# Engineering an antibody Fv against glycine cleavage system H protein

The target was a bacterial glycine cleavage system H protein: MTDNTLPQDRSYTSEHIWLLEDDDGFIVGISDFAQAQLQEVVYVDMPAVGDMLEAGKEFGSVESMKSVNALFSPVSGKVAATNASLEDQPGLVNSDCYGQGWIVRLRKTDAPQTAPLLSAEEYQKFLGSLA

The starting Fv, numbered sequentially along each chain, was: VH: EVQLVQSGAEVKKPGSSVKVSCKASGGTFSRRIVSWVRQAPGQGLEWMGGIIPKLGATNYAQKFQGRVTITADESTSTAYMELSSLRSEDTAVYYCARRGDRPRRYPIWGQGTLVTVSS VL: NFMLTQPHSVSESPGKTVTISCTRSSGSIRSTSVYWYQQRPGSAPTTVIYRGSSRPSGVPDRFSGSIDSSSNSASLTISGLKTEDEADYYCQSYDNDISQWVFGGGTKLTVL

All structures and outcomes described here were computed predictions, not measurements.

## The first light-chain loop

The first mutant changed VL Arg30 to Leu and VL Ser31 to Ile. Incorporating these replacements was predicted to reduce affinity greatly. Arg30 had formed a salt bridge with target Glu15, hydrogen-bonded to the backbone of target Gly56 and rested against target Phe72, while Ser31 had shared a backbone hydrogen bond with target Ala70. The new hydrophobic residues only grazed the surface. The lost polar contacts probably mattered, although neither replacement could be blamed alone. The starting design remained the template for further changes.

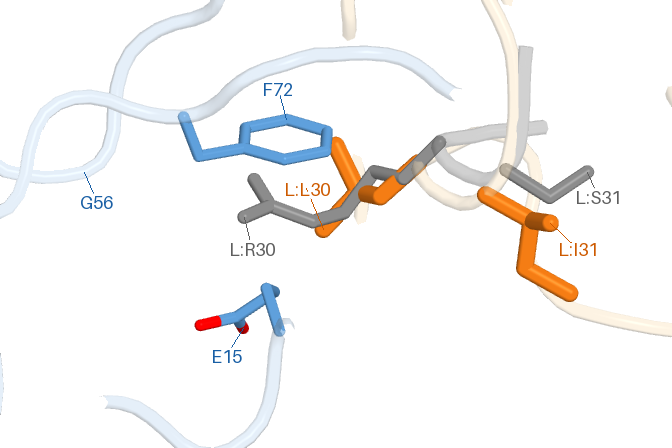
VL Arg30 to Leu and Ser31 to Ile, with old side chains in gray, new ones in orange, and target Glu15, Gly56 and Phe72 in blue. Dashes in these pictures mark polar contacts in a single prediction; the text goes by what most predictions agree on, which may be fewer bonds.

The next mutant changed VL Ser31 to Gln and VL Thr32 to Ser. The computed verdict was improved binding. Gln31 kept the backbone bond to target Ala70, and Ser32 hydrogen-bonded to the backbone of target Val68, a residue against which threonine had merely packed. Removing threonine's methyl group may have let the hydroxyl sit better, but the replacements were not tested separately. This mutant became the template.

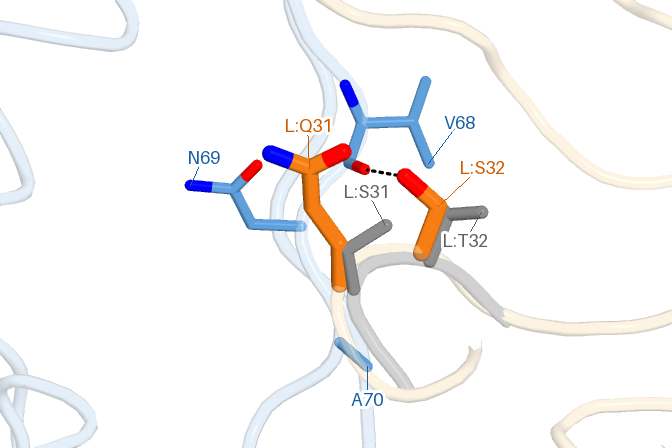
VL Ser31 to Gln and Thr32 to Ser, with target Val68, Asn69 and Ala70.

## Around target Met65

For the variant combining VH Asn59 to Ile with VL Tyr94 to Ala, predicted binding deteriorated sharply. Both original residues had hydrogen-bonded to the backbone of target Met65. Tyr94 had also bonded to the backbone of target Lys66 and lain along target Lys66, Ser67 and Val68. Neither new side chain could form hydrogen bonds, but the complex could not be modelled reliably, so its contacts were unknown. The template was kept.

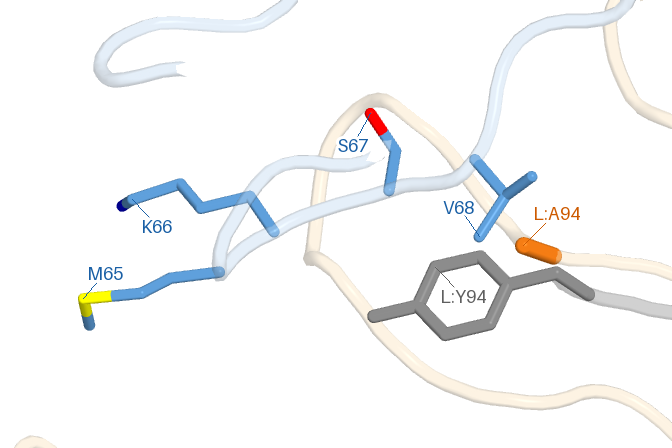
VL Tyr94 to Ala, with target Met65, Lys66, Ser67 and Val68.

As a variant of the template, VH Ile52 to Leu was predicted to be a stronger binder. Isoleucine at this CDR-H2 position had touched target Val42 and Met65, whereas leucine packed against Val42 alone. Its different branching may have suited this hydrophobic patch, although the contacts did not explain the gain. Leu52 was carried forward.

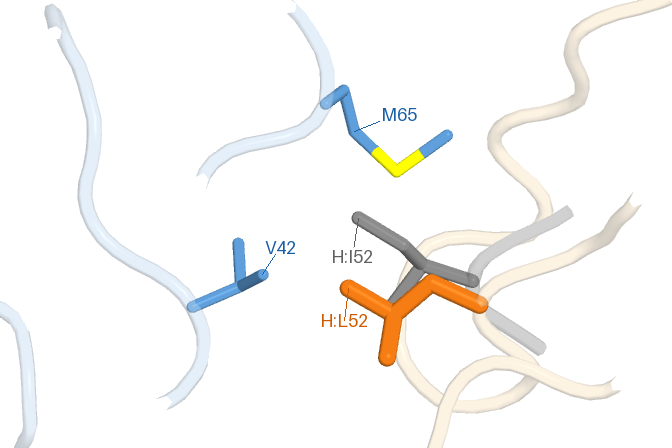
VH Ile52 to Leu, with target Val42 and Met65.

## Acidic patches and the target's Met65 to Ala70 stretch

Incorporating VH Gly100 to Ala together with VL Arg30 to Leu was expected to reduce affinity. Gly100, in CDR-H3, had only brushed target Tyr43, and alanine made no lasting contact. Leu30 still packed against target Phe72 but could not pair with target Glu15, and VH Ala57 lost contact with target Met65. The missing salt bridge was again a plausible cause, though not an isolated one. Neither replacement was kept.

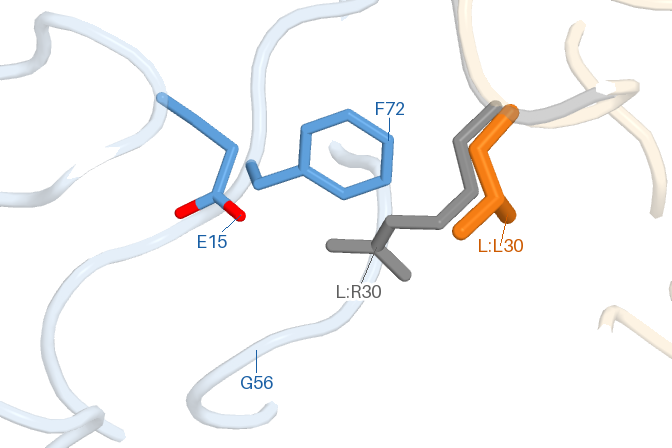
VL Arg30 to Leu, with target Glu15, Gly56 and Phe72.

The computed verdict on VH Arg32 to Phe was essentially unchanged binding. This CDR-H1 arginine had packed against target Tyr43 and formed a salt bridge with target Glu87, whereas phenylalanine only skimmed Tyr43. Elsewhere, VL Tyr94 gained a hydrogen bond to the target backbone and VL Arg51 lost one. The salt bridge appeared dispensable, perhaps because other VH arginines lay near Glu87. The template stayed as it was.

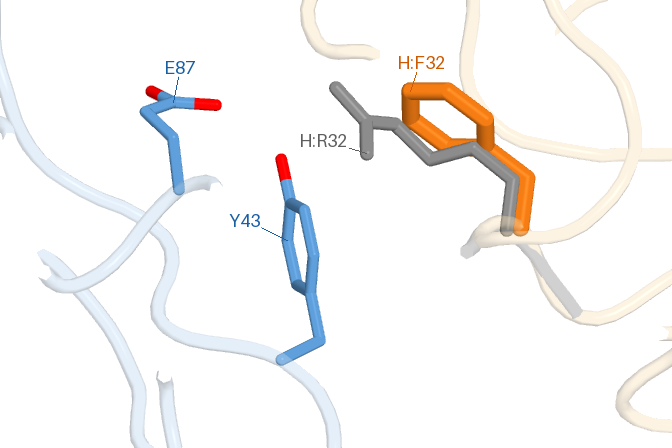
VH Arg32 to Phe, with target Tyr43 and Glu87.

For the VL Tyr94 to Ile variant, modelled binding deteriorated greatly. From CDR-L3, tyrosine had spanned target Lys66 through Val68 and hydrogen-bonded to the backbone of target Met65. Isoleucine reached only Val68. Other contacts shifted too, including loss of the bond between VL Gln31 and target Ala70. This single replacement suggested that the long, hydroxyl-bearing ring helped seat the Fv in this template, and Tyr94 was retained.

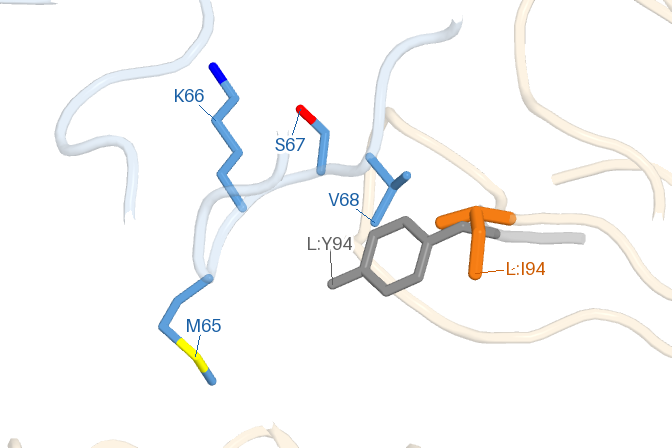
VL Tyr94 to Ile, with target Met65, Lys66, Ser67 and Val68.

The mutant combining VH Ile33 to Tyr with VH Arg99 to Asn was predicted to be about as effective a binder as the template. Tyr33, in CDR-H1, packed against target Met65 as isoleucine had. In CDR-H3, Asn99 gave up arginine's salt bridges with target Asp45 and Glu63, but stayed against target Tyr43 and added a hydrogen bond to it. Gains may have offset losses, and the pair was not adopted.

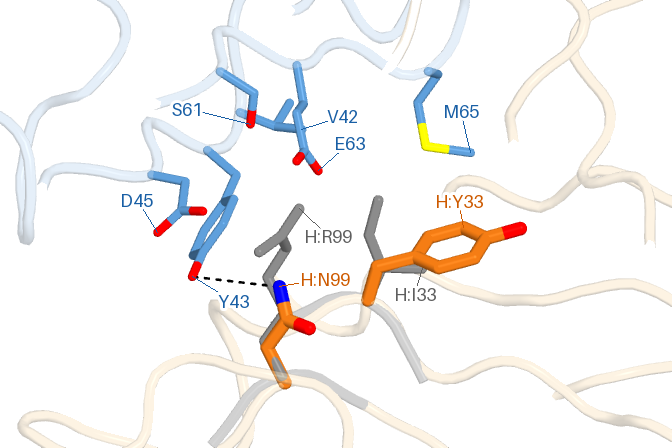
VH Arg99 to Asn and Ile33 to Tyr, with target Val42, Tyr43, Asp45, Glu63 and Met65.

Incorporating VH Arg105 to Leu was not expected to alter affinity appreciably. This CDR-H3 arginine had paired with target Glu87, packed against target Met46 and hydrogen-bonded to its backbone. Leucine made only glancing contact with target Tyr43, Asp45 and Met46. A well-connected residue thus appeared replaceable, possibly because the cost of removing water from charged groups offset much of their attraction. The template was unchanged.

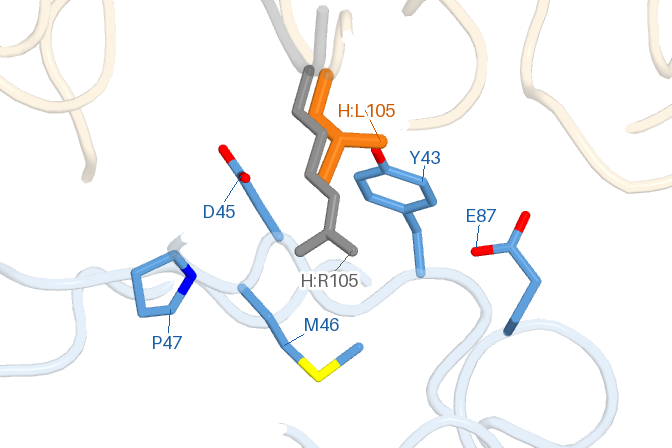
VH Arg105 to Leu, with target Tyr43, Asp45, Met46, Pro47 and Glu87.

For VL Gln31 to Thr, the predicted verdict was much the same binding. Both residues made the backbone-to-backbone hydrogen bond with target Ala70. That bond used no side-chain atoms, which probably explained the tolerance, although its earlier loss in the mutant containing VL Ile31 showed that it was not guaranteed. Gln31 stayed in the template.

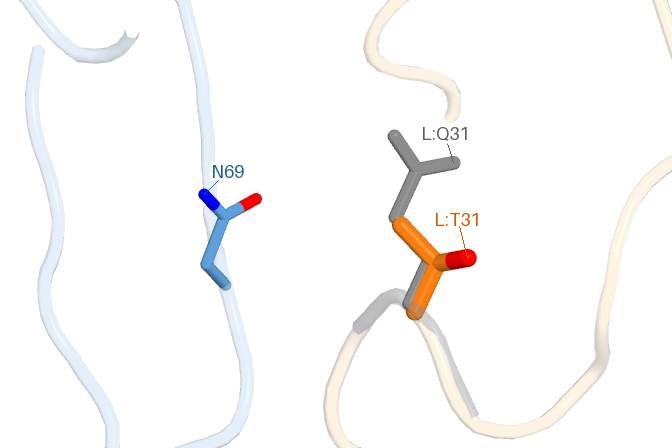
VL Gln31 to Thr, with target Asn69.

For the variant with VH Leu55 to Ile and VH Asn59 to Gln, predicted binding persisted roughly unchanged. Within CDR-H2, position 55 lost a faint contact with target Glu40. The longer Gln59 packed against target Met65 and bonded to its backbone, which asparagine had scarcely reached in this template. Meanwhile, VH Arg105 lost its bond to the backbone of target Met46. These small shifts may have cancelled, and neither replacement was carried forward.

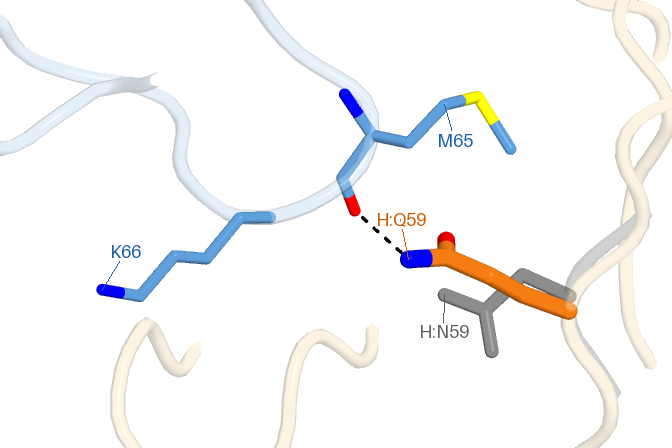
VH Asn59 to Gln, with target Met65 and Lys66.

## The third loops of VL and VH

With VL Asn96 to Arg and VL Ser99 to Thr, the Fv was modelled as a weaker binder than the template. Asn96 had rested against target Ser67 and hydrogen-bonded to target Asn69 and the Val68 backbone, whereas arginine hardly engaged this stretch. Thr99 still touched target Lys66 but lacked serine's bond to its backbone. VH Arg32 and Arg105 also lost polar contacts. The original short polar pair probably matched the target backbone better, and both were retained.

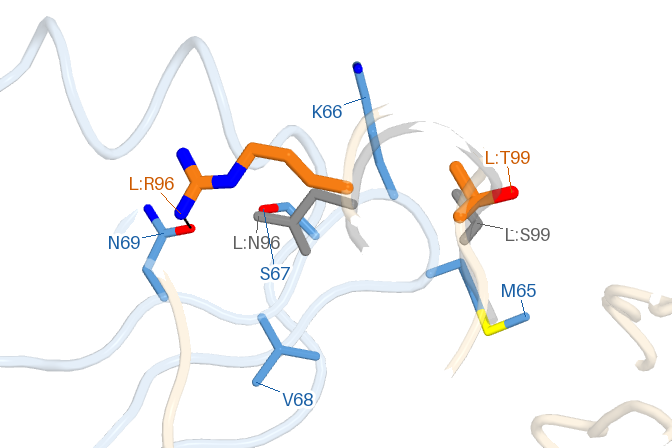
VL Asn96 to Arg and Ser99 to Thr, with target Met65 through Asn69.

Incorporating VH Arg104 to Ile and VL Ile98 to Val was predicted to boost affinity. Neither original residue had made a stable contact with the target. Afterwards, Ile104 just grazed target Tyr43, and Val98 still made none. The neighbouring VH Arg105 gained packing against target Asp45 and a bond to the backbone of target Val44, while VL Arg51 lost its bond to the backbone of target Phe59. The benefit may have come indirectly through loop shape, and could not be assigned to either replacement. This mutant became the template.

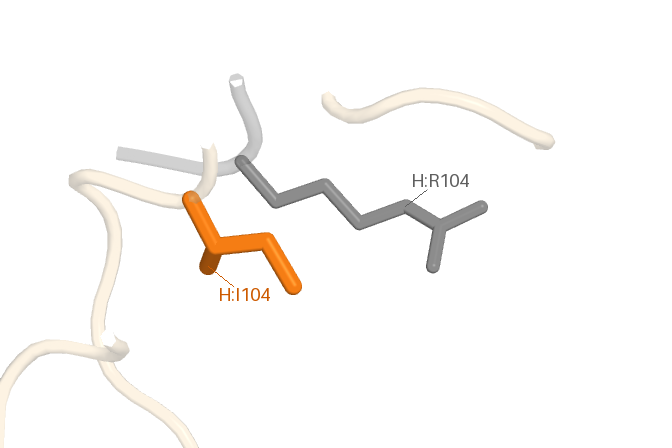
VH Arg104 to Ile, with no target residue near enough to be drawn.

The computed verdict on VL Arg30 to Leu with VL Tyr94 to Thr was greatly reduced binding. Leu30 lost the salt bridge with target Glu15 and the bond to the target Gly56 backbone. Thr94 kept only a trace of tyrosine's contacts, at target Val68. VL Gln31 and Ser32 also lost their bonds to the target backbone, suggesting a broader loosening of the light chain's hold. The template was kept.

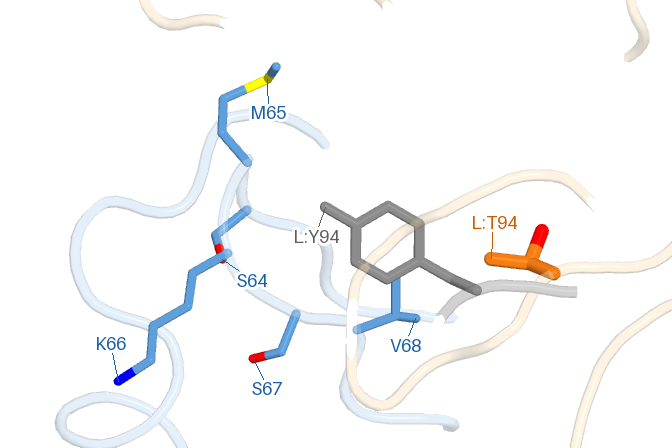
VL Tyr94 to Thr, with target Ser64 through Val68.

For the variant combining VH Arg105 to Asn with VL Tyr94 to Val, predicted binding stayed about the same. Val94 touched only target Val68, much as isoleucine had. Asn105 lost the salt bridge with target Glu87, but hydrogen-bonded to target Tyr43 and Asp45 and kept the bond to the Met46 backbone. Among other shifts, VH Arg102 gained contacts with target Tyr43 and Val44. The rearranged heavy-chain contacts may have compensated for the missing tyrosine, although neither replacement was tested alone. The pair was not adopted.

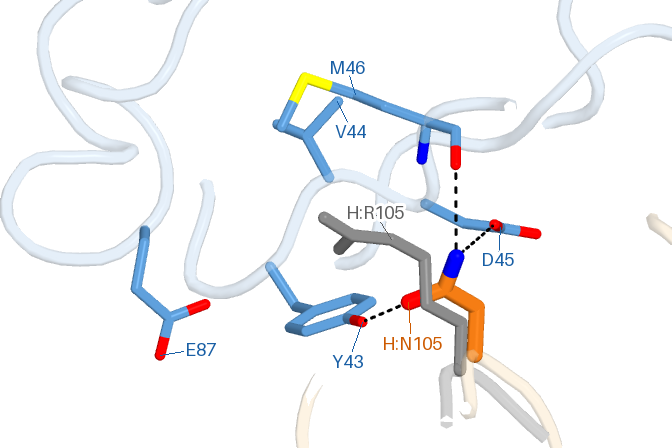
VH Arg105 to Asn, with target Tyr43, Val44, Asp45, Met46 and Glu87.

## The whole interface

The best design carried VH Ile52 to Leu and Arg104 to Ile, together with VL Ser31 to Gln, Thr32 to Ser and Ile98 to Val. Its interface was modelled with confidence, and it was predicted to bind far better than the starting Fv.

Its sequence was: VH: EVQLVQSGAEVKKPGSSVKVSCKASGGTFSRRIVSWVRQAPGQGLEWMGGILPKLGATNYAQKFQGRVTITADESTSTAYMELSSLRSEDTAVYYCARRGDRPIRYPIWGQGTLVTVSS VL: NFMLTQPHSVSESPGKTVTISCTRSSGSIRQSSVYWYQQRPGSAPTTVIYRGSSRPSGVPDRFSGSIDSSSNSASLTISGLKTEDEADYYCQSYDNDVSQWVFGGGTKLTVL

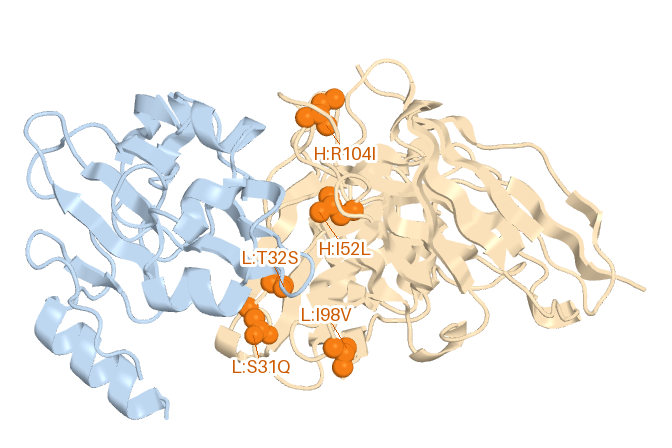
The whole final complex, with the target in pale blue, the Fv in pale orange and side chains that differ from the start as orange spheres.

The predictions favored a light chain that followed the target backbone closely from Met65 to Ala70. This meant tyrosine at VL 94, small polar side chains at VL 32, 96 and 99, and a residue at VL 31, such as glutamine or threonine, that preserved the backbone bond. They also favored arginine at VL 30, opposite target Glu15, and leucine at VH 52, against target Val42. VH Ile104 and VL Val98 were favored as a pair despite making little direct contact.

The heavy chain's contacts around target Tyr43, Asp45 and Glu87 were more forgiving, as VH 32, 99 and 105 each accepted an uncharged residue in separate mutants. The changes to avoid lay mainly in VL. Every mutant with leucine at VL 30 fared worse, though each carried another replacement, and so did the mutant with larger residues at VL 96 and 99. Replacing VL Tyr94 with a smaller residue was predicted to be very costly, except when valine was accompanied by VH Asn105.